# Fitting a minibinder to a GyrI-like protein

How can a small helical protein satisfy a surface where greasy side chains lie close to charged ones? It must cover nonpolar patches while giving buried polar groups partners to replace water. That is the problem posed by this GyrI-like domain-containing protein from Sporosarcina. All structures and outcomes here are computed, not measured.

Target: MEPIQLREMEKIRVIGFTVTDSLRNIIEKGFVRDMHNTIKDRMSELESRTGNGVYLIQIYPTDEAFTPDLPYENIVGVGVSNDQHIPEGMMEYTIPAGRYAHFLHQGPESNIHQTYDGITEWLRNQYCDPSREIDIEYWDDRYKGESEDSEIDLYVPLRK

Starting binder, 87 residues: MTPLEQAYELFDDAREEYRNAGIETAEEMREMIERFEEVQAEASELLDEAAGEPDVISGFVRLKFGIANFIQFLEDRLEELEEEERR

The two are predicted to dock like this:
């Protein structure tokens, strides 16, 4: 699999919700799904949005081996300009400026792991080590569930 | 085959069964959901074996979300079938 673009990106301010918990708990309790639904219900409170899509940002610990019981940070939010005030109960996170590989997942959402395998293989070919500290997804009106026409943007940081 | 690849194949095979099943009743859907719950348990064991390998973290995360989300999709469909059968 090849990225559709390699690009230098400016920082992106994201406002939304966060949870730090294990993968096992996040799946069992539906935390990410609930945050996604909540941000969509409250999106009108963010008048300075830079787009209509929702970011999912996953930040992995760098000093421990990942396990299903190791807590890691999950952020669901929308991109905003710098002048956006943070609504009650929300938080902000800034996606770092830097170089990113932009991949496109096409097809059913339930196939997304195949796209991530392609990303891992591409990174291995570029750097011999596919590890990274962050995964970024962007979900907008191109997302169509299990349709072959569904699209989700994926961004992974490139090494310096 | 790696544990992650085995887990992927379990999920792919179950989804192929779903696509071919022609489910028409709530009971058939409950049986299909049980099928995927078994896939979820087996995949969780395989992914535990793969845990600690940095290059599988994203695939590992995405597969567990994918299975859980697909089960939720089936549960939503089950509720629709149950409502139809209540009449």
């Amino acid at each position: 699999m090849e990225p559709i673009q390699l690009r230098e990106m400016e920082k992106i301010r994201v406002i939304g919700f966060t949870v730090t918990d294990s993968l096992r708990n996040i799946i069992e309790k539906g935390f990410v799904r609930d945050m996604h639904n909540t941000i969509k219900d409250r999106m009108s409170e963010l008048e300075s949005r830079t787009g209509n899509g929702v970011y999912l940002i996953q930040i992995y610990p760098t000093d421990e081996a990942f396990t299903p019981d190791l807590p890691y940070e999950n952020i669901v939010g929308v991109g905003v300009s710098n002048d956006q005030h943070i609504p009650e109960g929300m938080m902000e996170y800034t996606i770092p400026a830097g170089r990113y590989a932009h991949f496109l997942h096409q097809g059913p959402e339930s196939n997304i792991h195949q796209t991530y395998d392609g990303i891992t293989e591409w990174l291995r070919n570029q750097y011999c080590d596919p590890s990274r500290e962050i995964d970024i997804e962007y979900w907008d009106d191109r997302y169509k569930g299990e349709s072959e026409d569904s699209e989700i943007d994926l961004y992974v940081p490139l090494r310096k | 085959m790696t544990p992650l690849e085995q887990a992927y194949e379990l999920f792919d095979d179950a989804r192929e069964e779903y696509r071919n099943a022609g489910i028409e009743t709530a009971e058939e859907m409950r049986e299909m959901i049980e099928r995927f719950e078994e896939v979820q348990a087996e995949a969780s064991e395989l992914l535990d074996e793969a845990a600690g390998e940095p290059d599988v973290i994203s695939g590992f995360v995405r597969l567990k979300f994918g299975i859980a989300n697909f089960i939720q999709f089936l549960e939503d469909r089950l509720e629709e079938l149950e409502e139809e059968e209540r009449r």

Each step edits the template, meaning the best design so far.

## Step 1: D55L/S58G/F65L

Problem: Binder loop residue Asp55 forms a salt bridge with target Arg124. In helix 3, Ser58 hydrogen-bonds to target Arg132 and Asp135, and Phe65 rests against target Leu23, Ile26, Ile27 and Val32. If we make D55L/S58G/F65L, do we lose affinity?

Solution: Yes, predicted affinity falls sharply, and no reliable pose emerges. Lost polar pairings or a helix loosened by glycine could be responsible.

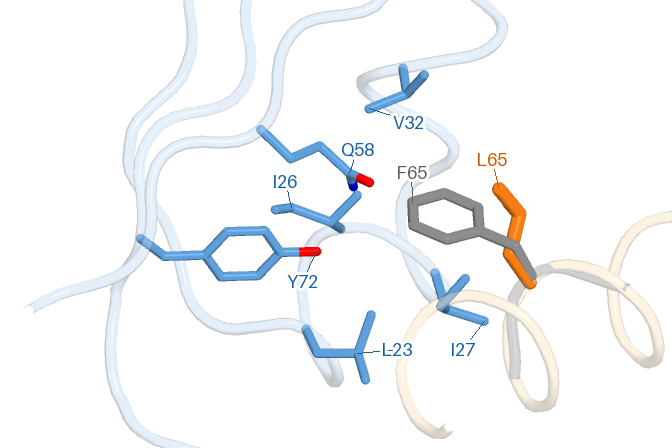
F65L overlaid on the earlier pose, with the old side chain gray, the new one orange, and target residues including Leu23 and Ile27 blue. These views use one predicted model apiece and draw its polar contacts as dashes; the text follows the consensus of the predictions, so the two can differ.

## Step 2: L63F/F65L

Problem: In binder helix 3, Leu63 touches target His113, and Phe65 covers the patch around target Leu23. Does L63F/F65L raise, lower or preserve binding?

Solution: It raises predicted binding greatly and becomes the template. Phe63 meets His113, while Leu65 keeps only Leu23. Binder Arg62 gains a salt bridge to target Glu109 but loses hydrogen bonds to Gln58 and Tyr116. An aromatic ring may suit the histidine better, though neither edit is tested alone.

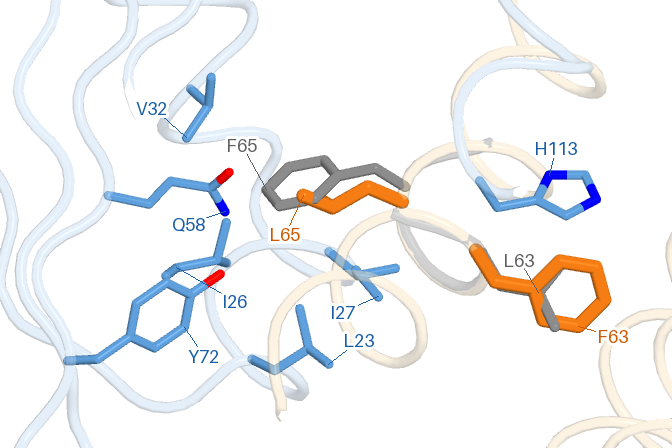
L63F/F65L with target His113, Leu23, Ile26 and Ile27.

## Step 3: F11S/R62Y

Problem: Binder Phe11, in helix 1, touches target Ser110. Arg62, in helix 3, pairs with target Glu109 and Glu137 and lies against Ile112 and Tyr116. Is F11S/R62Y worth pursuing for binding?

Solution: No, it is predicted to bind far worse. The pose shifts, Ser11 makes no lasting contact, and Tyr62 hydrogen-bonds to target Arg132 and Asp135. Those bonds may be poor substitutes for salt bridges, but losing Phe11 could also matter.

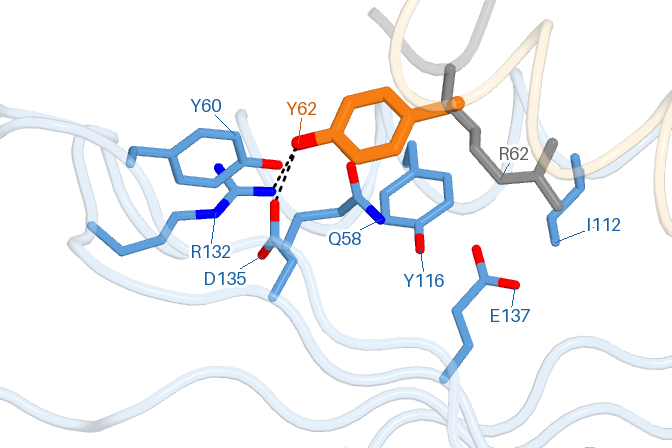
R62Y with target Tyr116, Arg132, Asp135 and Glu137.

## Step 4: Y8F/F73M

Problem: Binder Tyr8, in helix 1, lies against target His113 and hydrogen-bonds to Asp117. Phe73, in helix 3, touches target Glu146. Were the binder to carry Y8F/F73M, how would it fare?

Solution: Far worse than the template, by prediction. The binder shifts, neither new residue holds a contact, and some packing against target Leu23, Tyr60 and Pro68 disappears. The missing tyrosine hydroxyl is one possible cause.

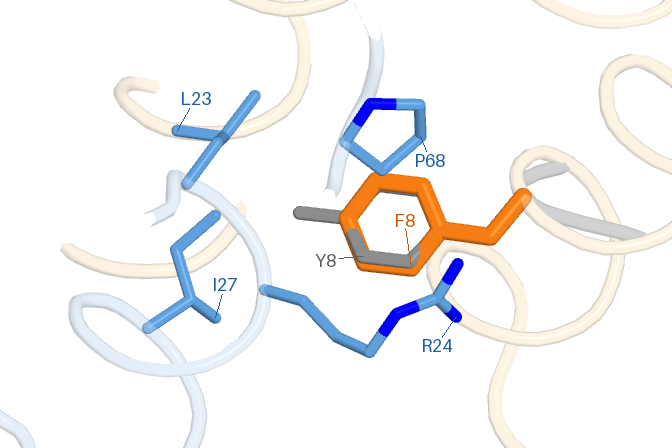
Y8F with the old binder overlaid on the new pose, near target Leu23, Arg24, Ile27 and Pro68.

## Step 5: A68W/Q72S

Problem: In binder helix 3, Ala68 grazes target Ile27, and Gln72 hydrogen-bonds to target Arg33. What does A68W/Q72S do to affinity?

Solution: It reduces predicted affinity greatly, leaving the binder's placement uncertain. Tryptophan may be too bulky here, or serine too short to reach Arg33.

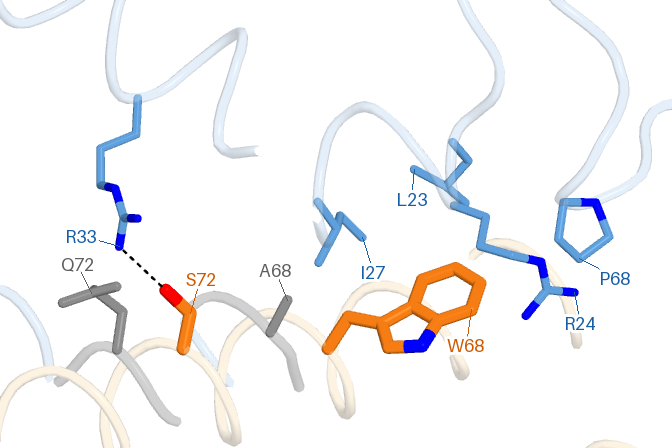
A68W/Q72S with target Leu23, Ile27 and Arg33.

## Step 6: Y8T/K64L

Problem: Binder Tyr8 engages target His113 and Asp117, while Lys64, in helix 3, lies along target Leu23 and Ile27. Is binding preserved in Y8T/K64L?

Solution: No, predicted binding is reduced. Thr8 only brushes His113, and Leu64 keeps just Ile27. Despite some new packing elsewhere, binder Phe60 leaves target Phe66 and Pro68. Threonine probably cannot reach Asp117, although either edit could contribute.

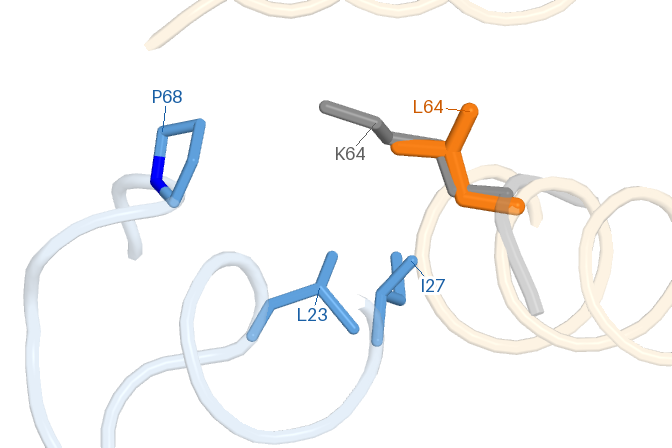
K64L with target Leu23, Ile27 and Pro68.

## Step 7: Y8Q/R15K/V56S

Problem: In binder helix 1, Tyr8 hydrogen-bonds to target Asp117, and Arg15 to target Ser110 and Asn111. The binder's loop residue Val56 has no regular partner. If we make Y8Q/R15K/V56S, do we lose affinity?

Solution: Yes, computed affinity drops steeply, with no dependable pose. Glutamine lacks tyrosine's ring and lysine lacks arginine's broad hydrogen-bonding head, so helix 1 may lose its hold.

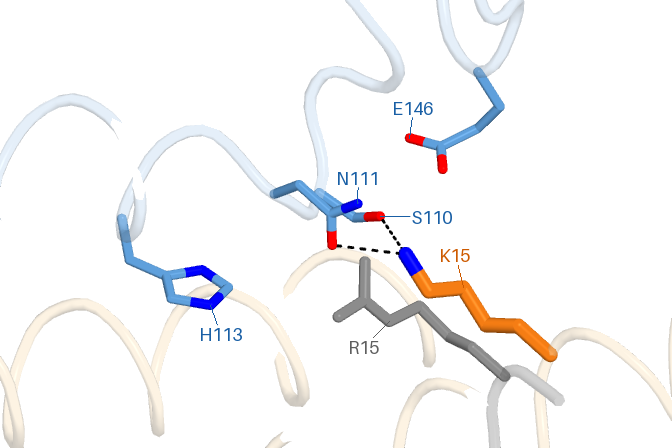
R15K with target Ser110, Asn111 and His113.

## Step 8: F60L/R62L

Problem: In binder helix 3, Phe60 sits against target loop residues Phe66 and Pro68, and Arg62 pairs with target Glu109 and Glu137. Does F60L/R62L raise, lower or preserve binding?

Solution: It lowers predicted binding severely, and the pose is unresolved. Leucine supplies neither the ring nor the charge, and either loss might explain the result.

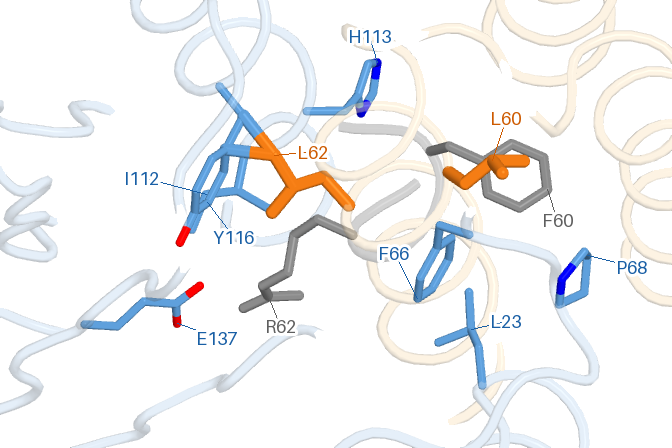
F60L/R62L with target Phe66, Pro68, Tyr116 and Glu137.

## Step 9: Y8F

Problem: Binder Tyr8 leans on target His113 and offers its hydroxyl to Asp117. Is Y8F alone worth pursuing for binding?

Solution: No, it is predicted to bind far worse, without a trustworthy pose. Only the hydroxyl is removed, which suggests that its bond to Asp117 helps position helix 1.

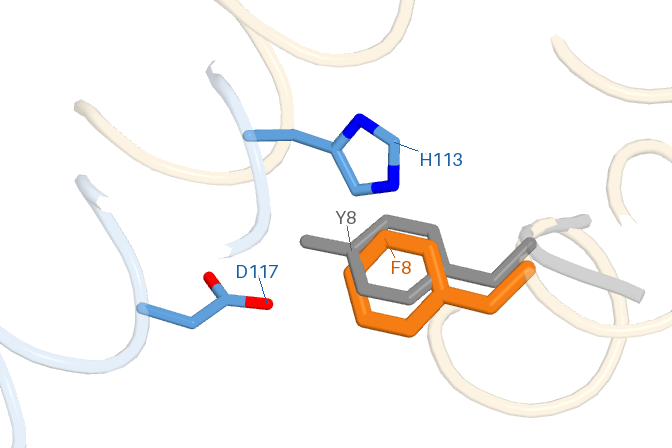
Y8F with target His113 and Asp117.

## Step 10: I57K/R62M/F70L

Problem: Along binder helix 3, Ile57 touches target Tyr60 and Phe66, Arg62 pairs with target Glu109 and Glu137, and Phe70 meets target Glu146. How would a binder carrying I57K/R62M/F70L fare?

Solution: It is expected to do far worse than the template, and cannot be placed reliably. Adding charge beside aromatic rings and removing it beside acids both seem costly, but the edits cannot be separated.

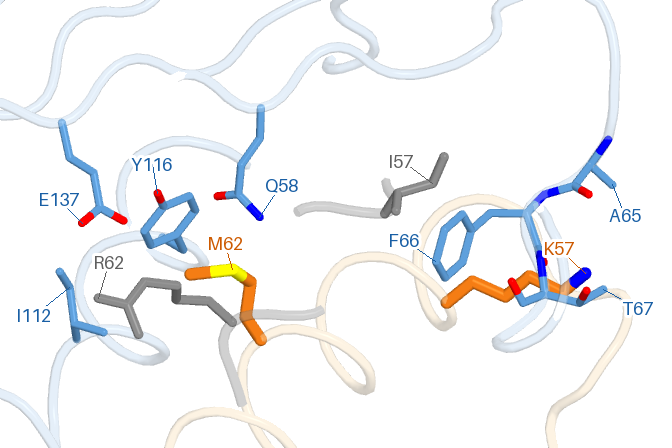
I57K/R62M overlaid on the earlier pose, with target Phe66, Tyr116 and Glu137.

## Step 11: Y8H/Q72E

Problem: Binder Tyr8 hydrogen-bonds to target Asp117, and binder Gln72 to target Arg33. What does Y8H/Q72E do to affinity?

Solution: It reduces modelled affinity sharply, and no convincing pose appears. Glutamate could in principle pair with Arg33, so suspicion falls on the shorter histidine at the sensitive position 8, though without proof.

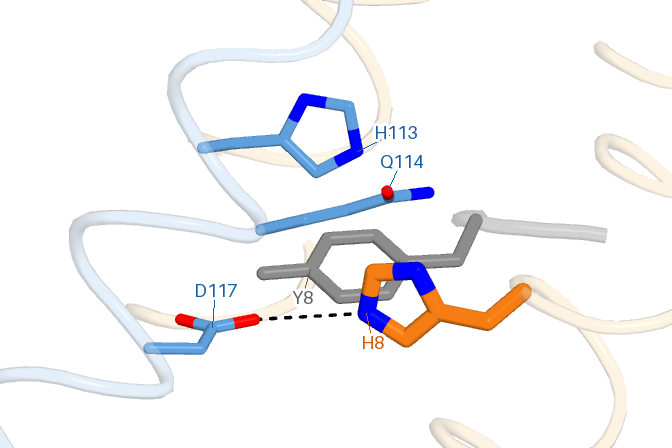
Y8H with target His113, Gln114 and Asp117.

## Step 12: F73M

Problem: Binder Phe73, in helix 3, rests against Glu146 in a target loop. Is binding preserved in F73M?

Solution: Predicted binding is preserved and improved, making this the template. Met73 also touches Glu146, so the contacts do not explain the gain; a flexible chain may simply fit better. The loss in step 4 now points toward Y8F.

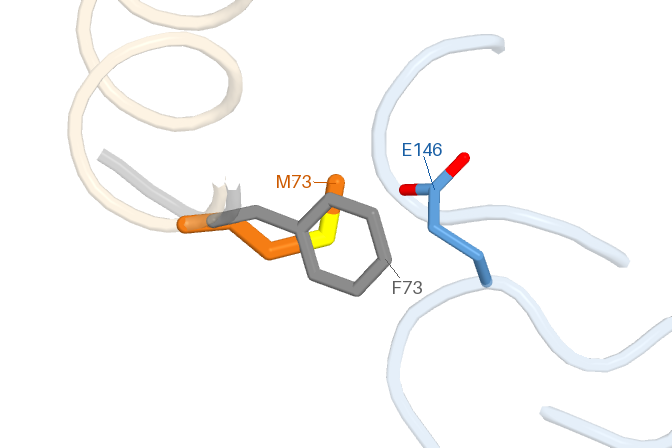
F73M with target Glu146.

## Step 13: Y8Q

Problem: Binder Tyr8 still engages target His113 and Asp117. If we make Y8Q, do we lose affinity?

Solution: Yes, predicted affinity falls greatly. The pose shifts, and Gln8 hydrogen-bonds to His113 instead of Asp117. Polarity alone seems insufficient without tyrosine's ring and reach.

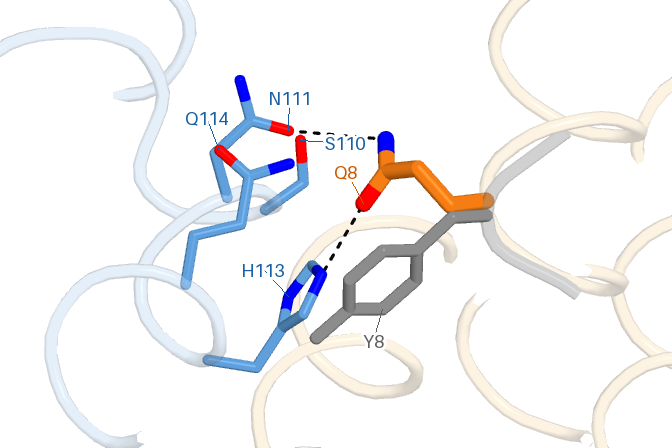
Y8Q with the old binder overlaid on the new pose, near target Ser110, Asn111, His113 and Gln114.

## Step 14: T2S/V56S/F60Y

Problem: Binder loop residues Thr2 and Val56 make no lasting target contact, while Phe60 touches target Phe66 and Pro68. Does T2S/V56S/F60Y raise, lower or preserve binding?

Solution: It raises predicted binding, and all three edits enter the template. Ser2 remains unengaged, Ser56 hydrogen-bonds to target Thr120, and binder Tyr60 lies against target Leu23 and Phe66. The new bond and the altered ring packing could each help.

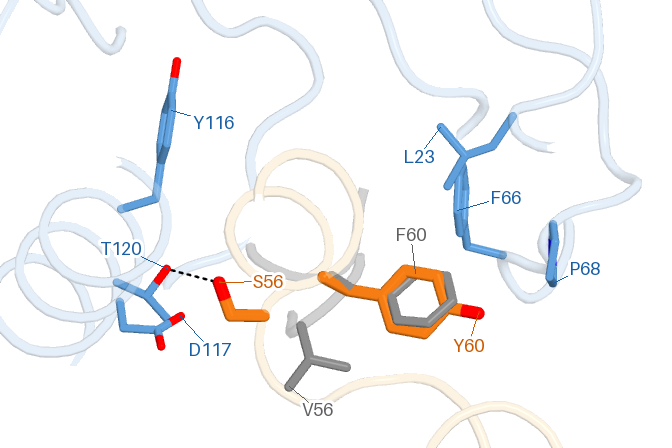
V56S/F60Y with target Leu23, Phe66, Pro68 and Thr120.

## Step 15: D48S

Problem: Binder Asp48, in helix 2, just skims target Pro68. Is D48S worth pursuing for binding?

Solution: Not for binding, which is predicted to stay about the same, so the template keeps Asp48. Ser48 has no stable partner, although binder Ser56 gains a hydrogen bond to target Asp117. Position 48 appears peripheral.

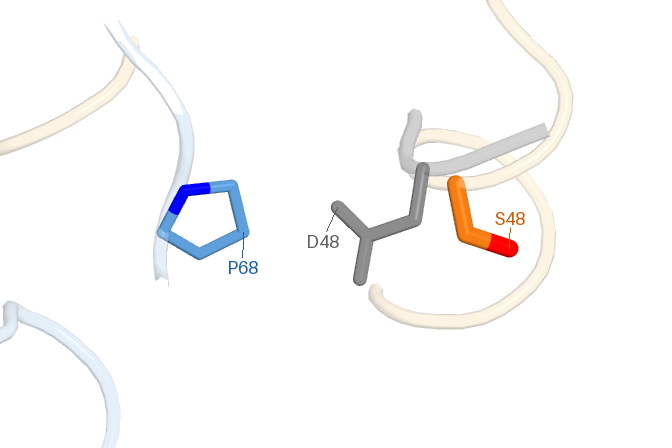
D48S with target Pro68.

## Step 16: R62E

Problem: Binder Arg62 lies against target Ile112 and Tyr116 and forms a salt bridge with Glu137. Were the binder to carry R62E, how would it fare?

Solution: Worse than the template, by prediction. Glu62 hydrogen-bonds to target Gln58 and touches His113 and Tyr116, but sits close to negatively charged Glu137. Binder Asn69 also loses its bond to target Glu109. Exchanging attraction for repulsion probably outweighs the new contacts.

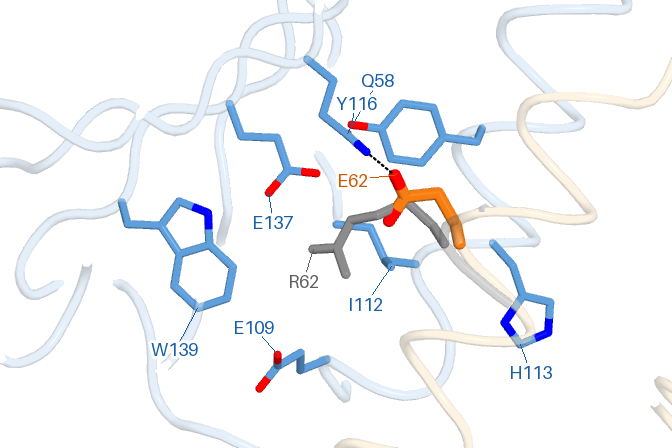
R62E with target Gln58, His113, Tyr116 and Glu137.

## The resulting design

The best design comes from step 14 and carries T2S/V56S/F60Y/L63F/F65L/F73M. It has a confidently modelled interface and is predicted to bind far better than the start.

Final binder: MSPLEQAYELFDDAREEYRNAGIETAEEMREMIERFEEVQAEASELLDEAAGEPDSISGYVRFKLGIANFIQMLEDRLEELEEEERR

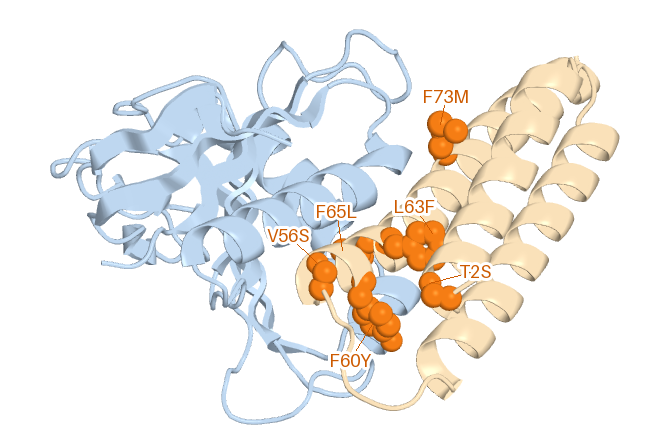
The final complex, with the target pale blue, the binder pale orange and the changed side chains as orange spheres.

## What this target wants

The predictions favor tyrosine at binder position 8, with a ring for target His113 and a hydroxyl for Asp117, and arginine at 62, facing target Glu137. Single edits support both choices, as well as methionine over phenylalanine at 73.

Other preferences rest on combined edits and modelled contacts. Binder Ile57, Tyr60, Val61 and Leu65 cover the nonpolar surface around target Leu23 and Phe66, while binder Phe11 and Phe63 meet target His113. Binder Arg15, Asp55, Ser56 and Ser58 supply polar partners for target Ser110, Arg124, Thr120 and Asp135, respectively.

The predictions disfavor replacing Tyr8, even with phenylalanine, and placing an acid at 62. More tentatively, they discourage neutral residues at 62, charge at 57, glycine at 58 and bulk at 68.